Editing a minibinder against a GNAT family N-acetyltransferase

The binder covered a patch of helix and loop on a GNAT family N-acetyltransferase from Rhodobacterales. Leucines and a proline gave the helical part a nonpolar center, bordered by positively charged arginines, and beside it ran a loop rich in proline. All structures and binding outcomes described here were predicted by computation, and none was measured.

Target sequence: MTATLRRGGAGDADALARVFRACVLRGAREAYSPAQRLAWAGPAPDPGRWRAKLADTDIRIIEDRGQAVAFAGLKDACFDLLFVHPDHGGRGHARRLHDRLVAEARAAGTRMLTAHASHVSRPVFAHLGWQAGAAAEAARGGVMLGFTVMTLRLELPVQGVQGRTGGSSARPGSSQ

Starting binder, 74 residues: SEKAYKEAFKEAMKLVDKYSNEKDVDKGFEKAKKKLPEKIEEYRDEIPKEDRKELLDIHLEVIKEILKERKKKQ

Modelled complex:
């Protein structure tokens, strides 16, 4: 198994759009209704949206045999992007992405991270050591989607508080 | 192309609307299972097979949920 982790760039927009749609349309089947998933995913892949995200957000990608299979993103201490393609779950991809972005945030002096976890990604963040907070809702494509505010407290670059999470990988089919 | 995806989505939603309003609930779903694949296949030169399957599956799920709710109200 030789999946690689790298930074995302503008050329990845089509791939991220496809991974996102697969996560929403297929990966979130047990957490959201079909109408919710269709409204969230939209009528078409939206590489323009992901090109903008790639320009504005620190995005990391796991690539397996030349294909993007997972990505995560952090902006302004908000870890709102964590997507693992539904056919590539259970392989540690969420942990690799998470740990890389958290390490970068810690090195930059960030003390606290937040995330808006979907019903699918909430247990993933919990397993990675995040604390669940308030439930909230957000509008996507004209429908309301439920999510959970999650927080992670970071120590300065001498590890002291956040322990290791278990070995199970997550299928974060959707996140905001 | 993004244009082809939007057109396929629009056409699929027309069929969802049509068959979700079928008076005979069971026939509505059977008609959808036959017609949605045919409509989406019209885009085979523009939309990859895996994406056409995703489009088909989600639209069938939508109509199935609508018809299931109608049946519960009978």
């Amino acid at each position: 198994m030789t999946a690689t982790l790298r930074r995302g760039g503008a050329g990845d927009a089509d791939a991220l759009a496809r991974v996102f749609r697969a996560c929403v349309l297929r990966g979130a089947r047990e957490a959201y209704s079909p109408a919710q998933r269709l409204a969230w995913a939209g009528p078409a892949p939206d590489p323009g949206r992901w090109r903008a995200k790639l320009a504005d957000t620190d995005i990391r990608i796991i690539e397996d045999r030349g294909q993007a299979v997972a990505f995560a993103g952090l902006k302004d201490a908000c870890f709102d992007l964590l997507f693992v393609h539904p056919d590539h779950g259970g392989r540690g991809h969420a942990r690799r992405l998470h740990d890389r972005l958290v390490a970068e945030a810690r090195a930059a002096g960030t003390r606290m991270l937040t995330a808006h976890a979907s019903h699918v990604s909430r247990p993933v963040f919990a397993h990675l050591g995040w604390q669940a907070g308030a439930a909230a809702e957000a509008a996507r494509g004209g429908v309301m989607l439920g999510f959970t505010v999650m927080t992670l407290r970071l120590e300065l670059p001498v590890q002291g508080v956040q322990g290791r999470t278990g070995g199970s990988s997550a299928r974060p089919g959707s996140s905001q | 192309s993004e244009k082809a995806y939007k057109e396929a989505f629009k056409e699929a939603m027309k069929l969802v609307d049509k068959y979700s309003n079928e008076k005979d609930v069971d026939k509505g779903f059977e008609k959808a299972k036959k017609k949605l694949p045919e409509k989406i296949e019209e885009y085979r030169d523009e939309i990859p097979k895996e994406d056409r399957k995703e489009l088909l599956d989600i639209h069938l799920e939508v109509i199935k949920e609508i018809l299931k709710e109608r049946k519960k109200k009978q």

The binder's third helix set I58 among target L25, P34, R37 and L38, while binder E61 formed salt bridges with target R29 and R37. On the binder's first helix, Y5, K6 and F9 lay along the target loop from P43 to P45. Edits always refer to binder residues, and each variant was made from, and compared with, the running best.

The first variant carried E2->K + I58->L. E2, on the first helix, had grazed target A44 and P45, and I58 had occupied the nonpolar center. Under these edits, predicted affinity moved sharply downward. The binder could no longer be placed reliably. Leucine branches differently from isoleucine and may have fitted poorly, but the charge reversal could also have been responsible.

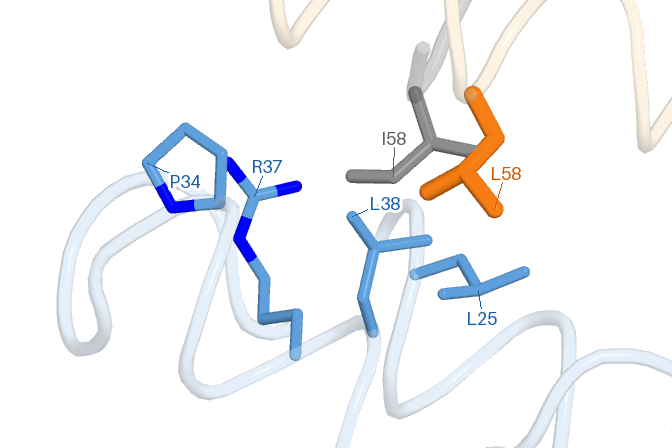
I58->L, with the old side chain in gray, the new one in orange, and target L25, P34, R37 and L38 in blue. These views use one predicted model apiece and draw its polar contacts as dashes; the discussion ignores those that don't recur across predictions.

In D45->K + I58->F, the same isoleucine was changed along with a second-helix aspartate that had no stable contact with the target. Computed against the running best, the outcome was positive for binding, and both edits were carried forward. F58 met target L25, P34, R37 and L38, as isoleucine had, while K45 stayed out of contact. The larger ring probably covered this surface better, although binder F9, H59 and V62 lost their packing against target P43, L38 and P34, respectively.

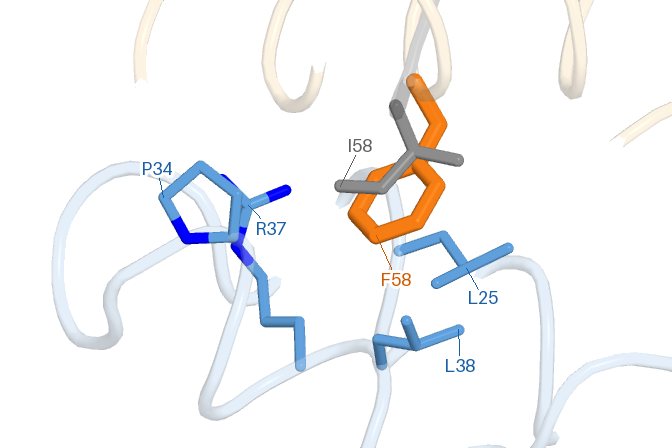
I58->F among target L25, P34, R37 and L38.

The binder was next altered by F58->Y + E65->M, at the central ring and at a third-helix glutamate that had rested on target P34. Its predicted grip was greatly loosened, and no dependable complex emerged. Tyrosine's hydroxyl may have been costly to bury against nonpolar groups, though the loss of the glutamate may also have mattered.

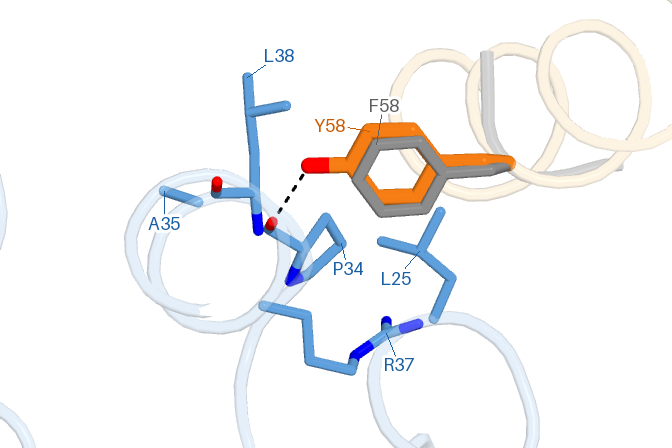
F58->Y beside target L25, P34, A35, R37 and L38.

L55->D + E61->K replaced a third-helix leucine that had brushed target R21 and the glutamate paired with target R29 and R37. Modelled binding went down steeply, leaving the binder's position uncertain. Lysine at binder position 61 would face like charges on the arginines, so repulsion was a likely contributor.

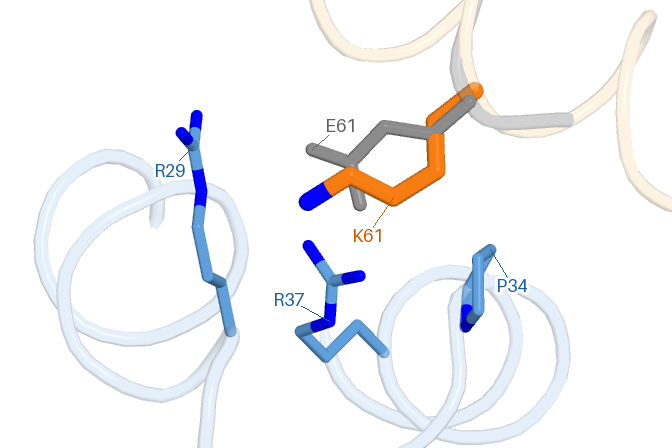
E61->K laid onto the earlier design's pose, near target R29, P34 and R37.

E50->D + L55->M changed third-helix residues that had made only glancing contact with target R18 and R21, respectively. The prediction was a large regression from the running best. Neither new side chain held a contact. Binder F58 lost its packing against target R37 and L38, and binder E65 left target P34. These losses apparently outweighed a new salt bridge from binder E54 to target R21 and renewed packing by binder F9 and V62.

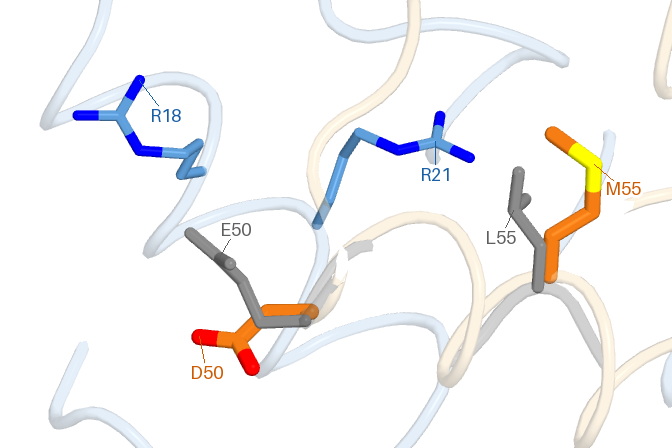
E50->D + L55->M near target R18 and R21.

Before E2->S + E50->F, E2 had lain against target A44, and E50 had just reached target R18. The computed effect on binding was strongly detrimental. No trustworthy arrangement of the chains was found. Removing negative charges may have weakened attraction to this arginine-rich site, but the modest original contacts did not explain so large a change.

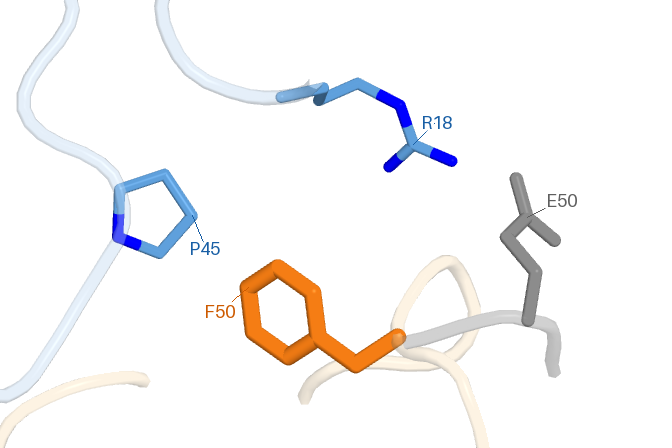
E50->F laid onto the earlier design's pose, near target R18 and P45.

D51->A + E61->R exchanged a third-helix aspartate that had skimmed target R18 and P45, and the glutamate bridging target R29 and R37. Under this pair, predicted affinity fell a long way, and the binder had no clear placement. As with lysine earlier, a positive residue at binder position 61 probably turned attraction into repulsion.

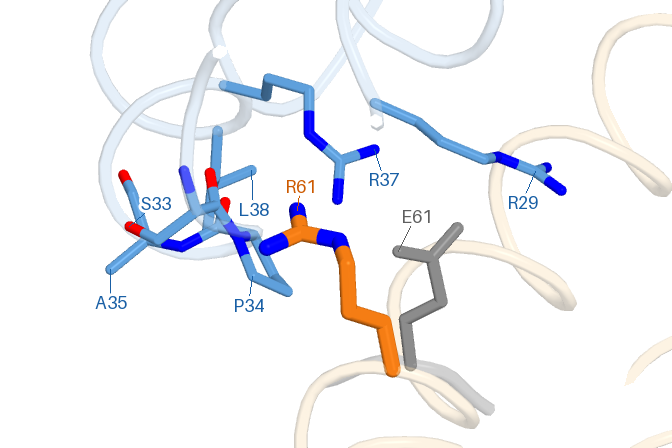
E61->R laid onto the earlier design's pose, with target R29, P34, R37 and their neighbors.

P48->E + F58->Y combined an edit in a binder loop, which had no lasting target contact, with one at the ring in the nonpolar center. Set against the running best, the computed outcome was strongly negative, with no reliable bound structure. Tyrosine had now given this result with different companion edits, which strengthened the suspicion against its hydroxyl.

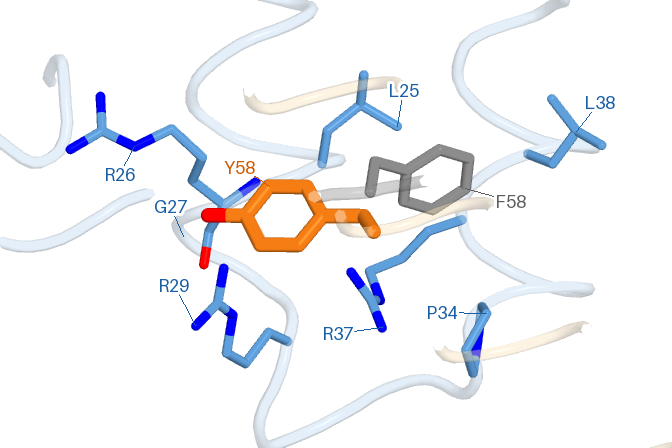
F58->Y laid onto the earlier design's pose, among target residues including L25, P34, R37 and L38.

The third helix was then altered by E54->K + L55->T, where E54 had leaned on target L25 and L55 had lightly touched target R21. The binder's expected hold became much looser, and its position could not be established. Lysine may have been repelled by nearby target R21 and R26, and threonine, which favors helices less than leucine does, may have unsettled the helix.

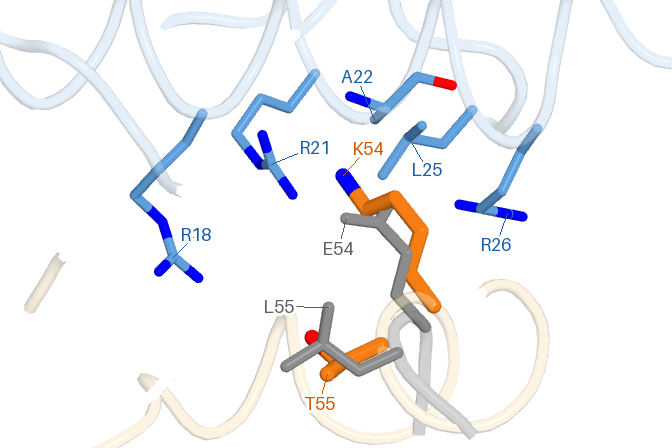
E54->K + L55->T laid onto the earlier design's pose, near target R18, R21, A22, L25 and R26.

K35->E + V62->L changed a second-helix lysine without stable target contact and a third-helix valine that had only grazed target P34. Predicted binding went up greatly, and this variant became the running best. L62 now packed against target P34, while E35 remained out of contact. Binder F9 regained target P43 as binder K6 lost it. Leucine's longer reach probably closed a gap over the proline ring, although a more negative overall charge may also have helped.

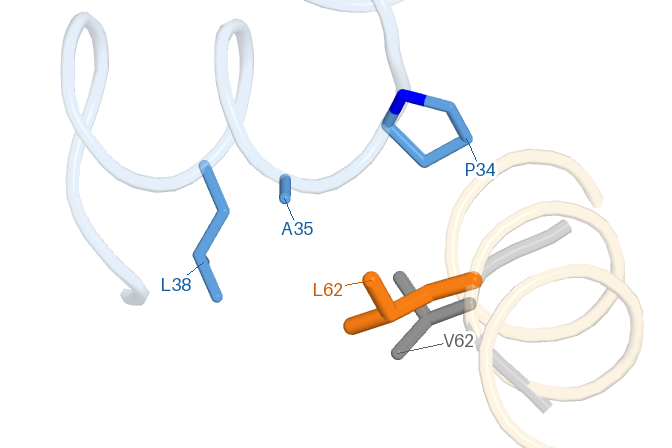
V62->L beside target P34, A35 and L38.

Y5->L + F58->M replaced the tyrosine lying on target A44 and P45 and the central phenylalanine. In the model, this was a major step back from the running best. L5 retained only target A44. M58 kept the ring's partners, but the binder shifted: despite new contacts with target A35 and L38, it lost the salt bridge from its E61 to target R37 and the packing of its E54 and L62 on target R26 and P34. The rigid rings may have been keeping the helices in register.

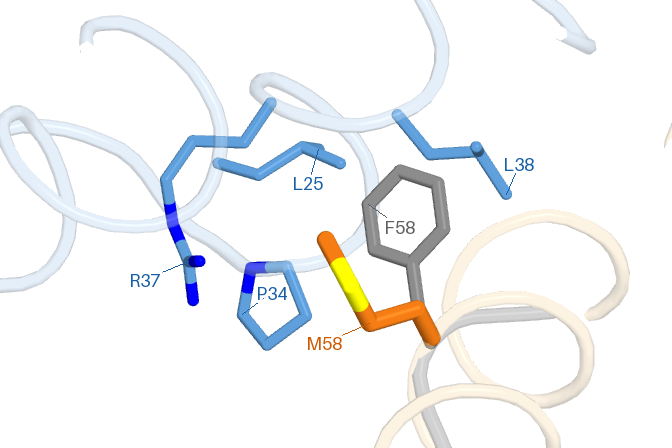
F58->M among target L25, P34, R37 and L38, with the old binder laid onto the new pose.

In K6->Y + E65->G, the lysine had rested on target A44, and the glutamate had lain against target P34 while hydrogen bonding to the backbone of target A35. The predicted effect was highly detrimental. Y6 settled on target P43, but G65 made no persistent contact. Glycine offers no side chain and tends to destabilize helices, making it the likelier cause.

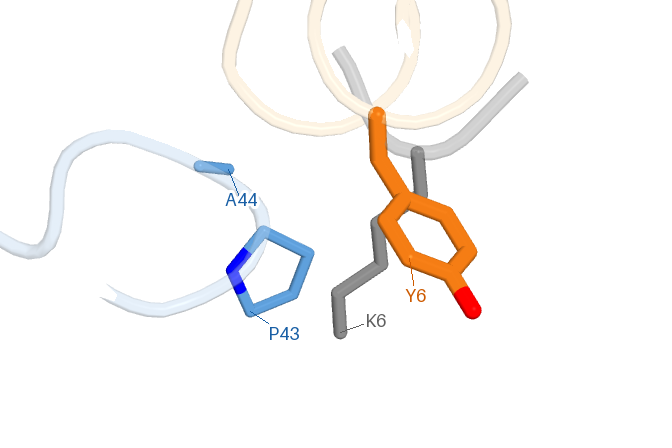
K6->Y beside target P43 and A44.

E11->I + F58->I changed a first-helix glutamate outside the interface and returned the central position to isoleucine. Under these edits, computed affinity moved far downward. I11 made no stable contact, and I58 reached target P34, R37 and L38 but missed target L25. Binder Y5 traded target P45 for L38 and P43, both of which binder F9 lost. The smaller central residue may have changed how the first helix sat.

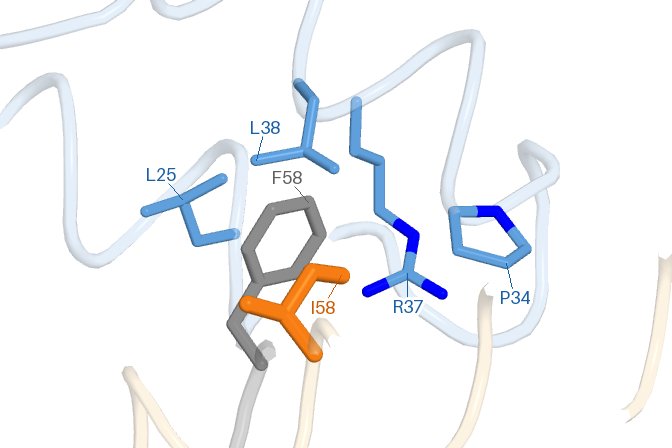
F58->I among target L25, P34, R37 and L38.

E54->F + F58->M replaced a glutamate that had lain against target R26 and the ring that had covered the nonpolar center. Compared with the running best, the modelled outcome was heavily negative for binding, and no credible docking remained. A ring one helical turn away apparently did not substitute for the central one, and it also cost a negative charge near the arginines.

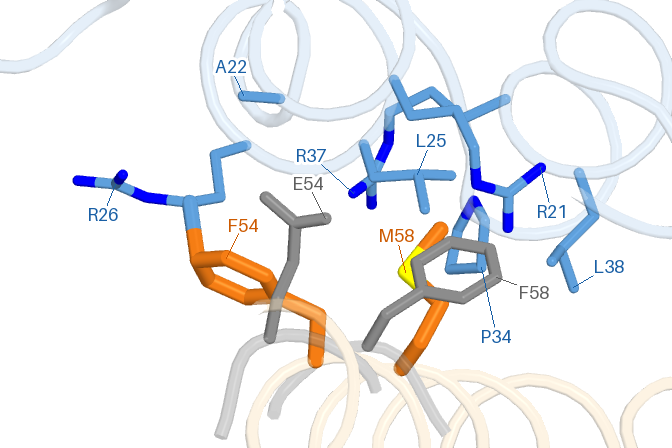
E54->F + F58->M with target R21, A22, L25, R26, P34, R37 and L38.

The binder was altered by K6->E + I66->F, where K6 had contacted target A44 and I66, on the third helix, had lacked a regular partner. Its predicted grip was tightened, and both edits were kept. E6 only brushed target P43 and A44, and F66 just reached target A35, but binder L62 gained packing against target L38. The benefit may have come from this closer seating or from a charge better matched to the site.

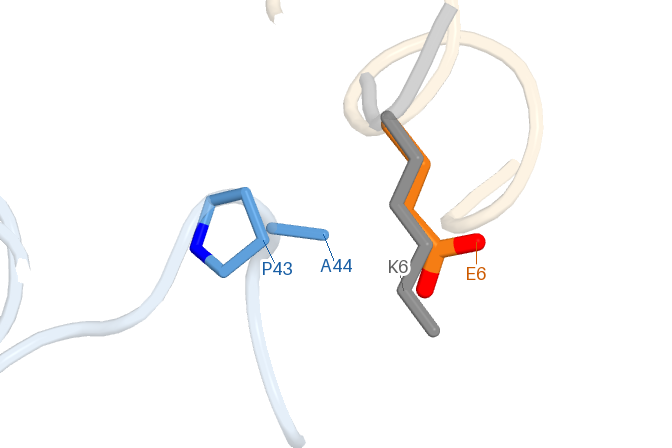
K6->E beside target P43 and A44.

Y5->L + E65->Q changed the tyrosine on target A44 and P45 and the glutamate that had met target P34 and the backbone of target A35. Expected binding dropped sharply, with no well-defined complex. Leucine may have covered the loop less fully than a flat ring, and glutamine, though able to hydrogen bond, lacked glutamate's charge.

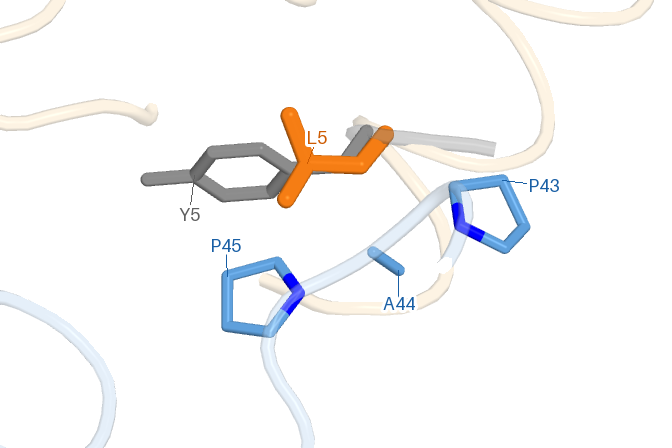
Y5->L beside target P43, A44 and P45.

F9->L + L62->M replaced residues that had shared target L38, with F9 also touching target P43 and L62 touching target P34. The effect on predicted binding was severely detrimental, and the binder could not be positioned with confidence. A smaller side chain on one helix and a more flexible one on the other plausibly weakened the packing around target L38.

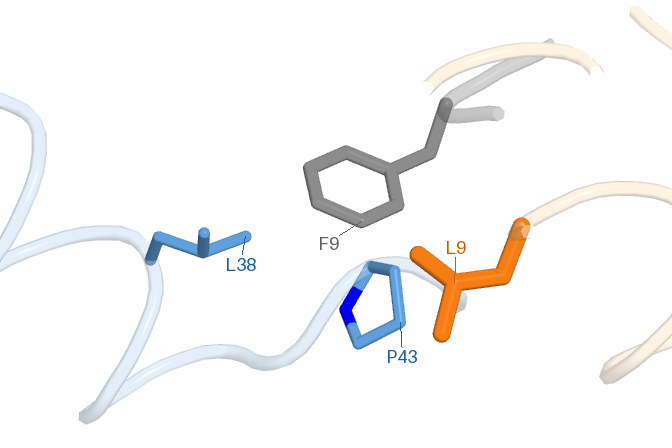
F9->L laid onto the earlier design's pose, near target L38 and P43.

The best design overall carried K6->E + K35->E + D45->K + I58->F + V62->L + I66->F. It was predicted to bind far better than the starting binder, and its interface was modelled with confidence.

Final sequence: SEKAYEEAFKEAMKLVDKYSNEKDVDKGFEKAKKELPEKIEEYRKEIPKEDRKELLDFHLELIKEFLKERKKKQ

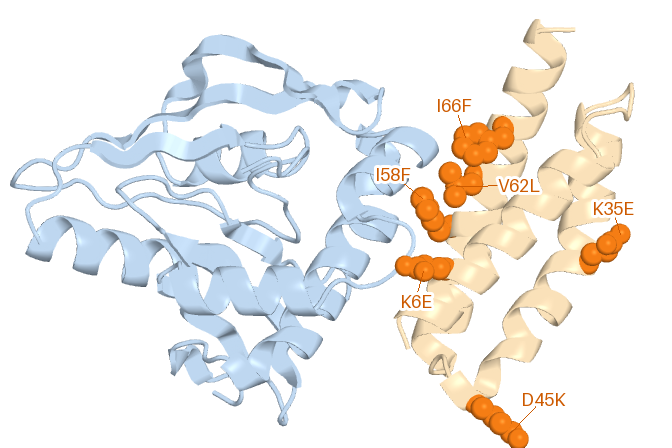
The whole final complex, with the target in pale blue, the binder in pale orange, and side chains that differ from the start as orange spheres.

Because edits came in pairs, the preference at any single position remained an inference. The predictions favored a nonpolar core, with binder F58 over target L25, P34, R37 and L38, and binder L62 on target P34 and L38. They favored aromatic residues on the first helix, with binder Y5 on target A44 and P45 and binder F9 spanning target L38 and P43. Around these they favored binder glutamates: E61 paired with target R29 and R37, E54 against target L25 and R26, E65 at target P34 and A35, and E2 on target P47. They disfavored variants with a positive charge at binder position 54 or 61, tyrosine or an aliphatic side chain at 58, leucine at 5 or 9, or replacements for binder E2, E50, L55 or E65.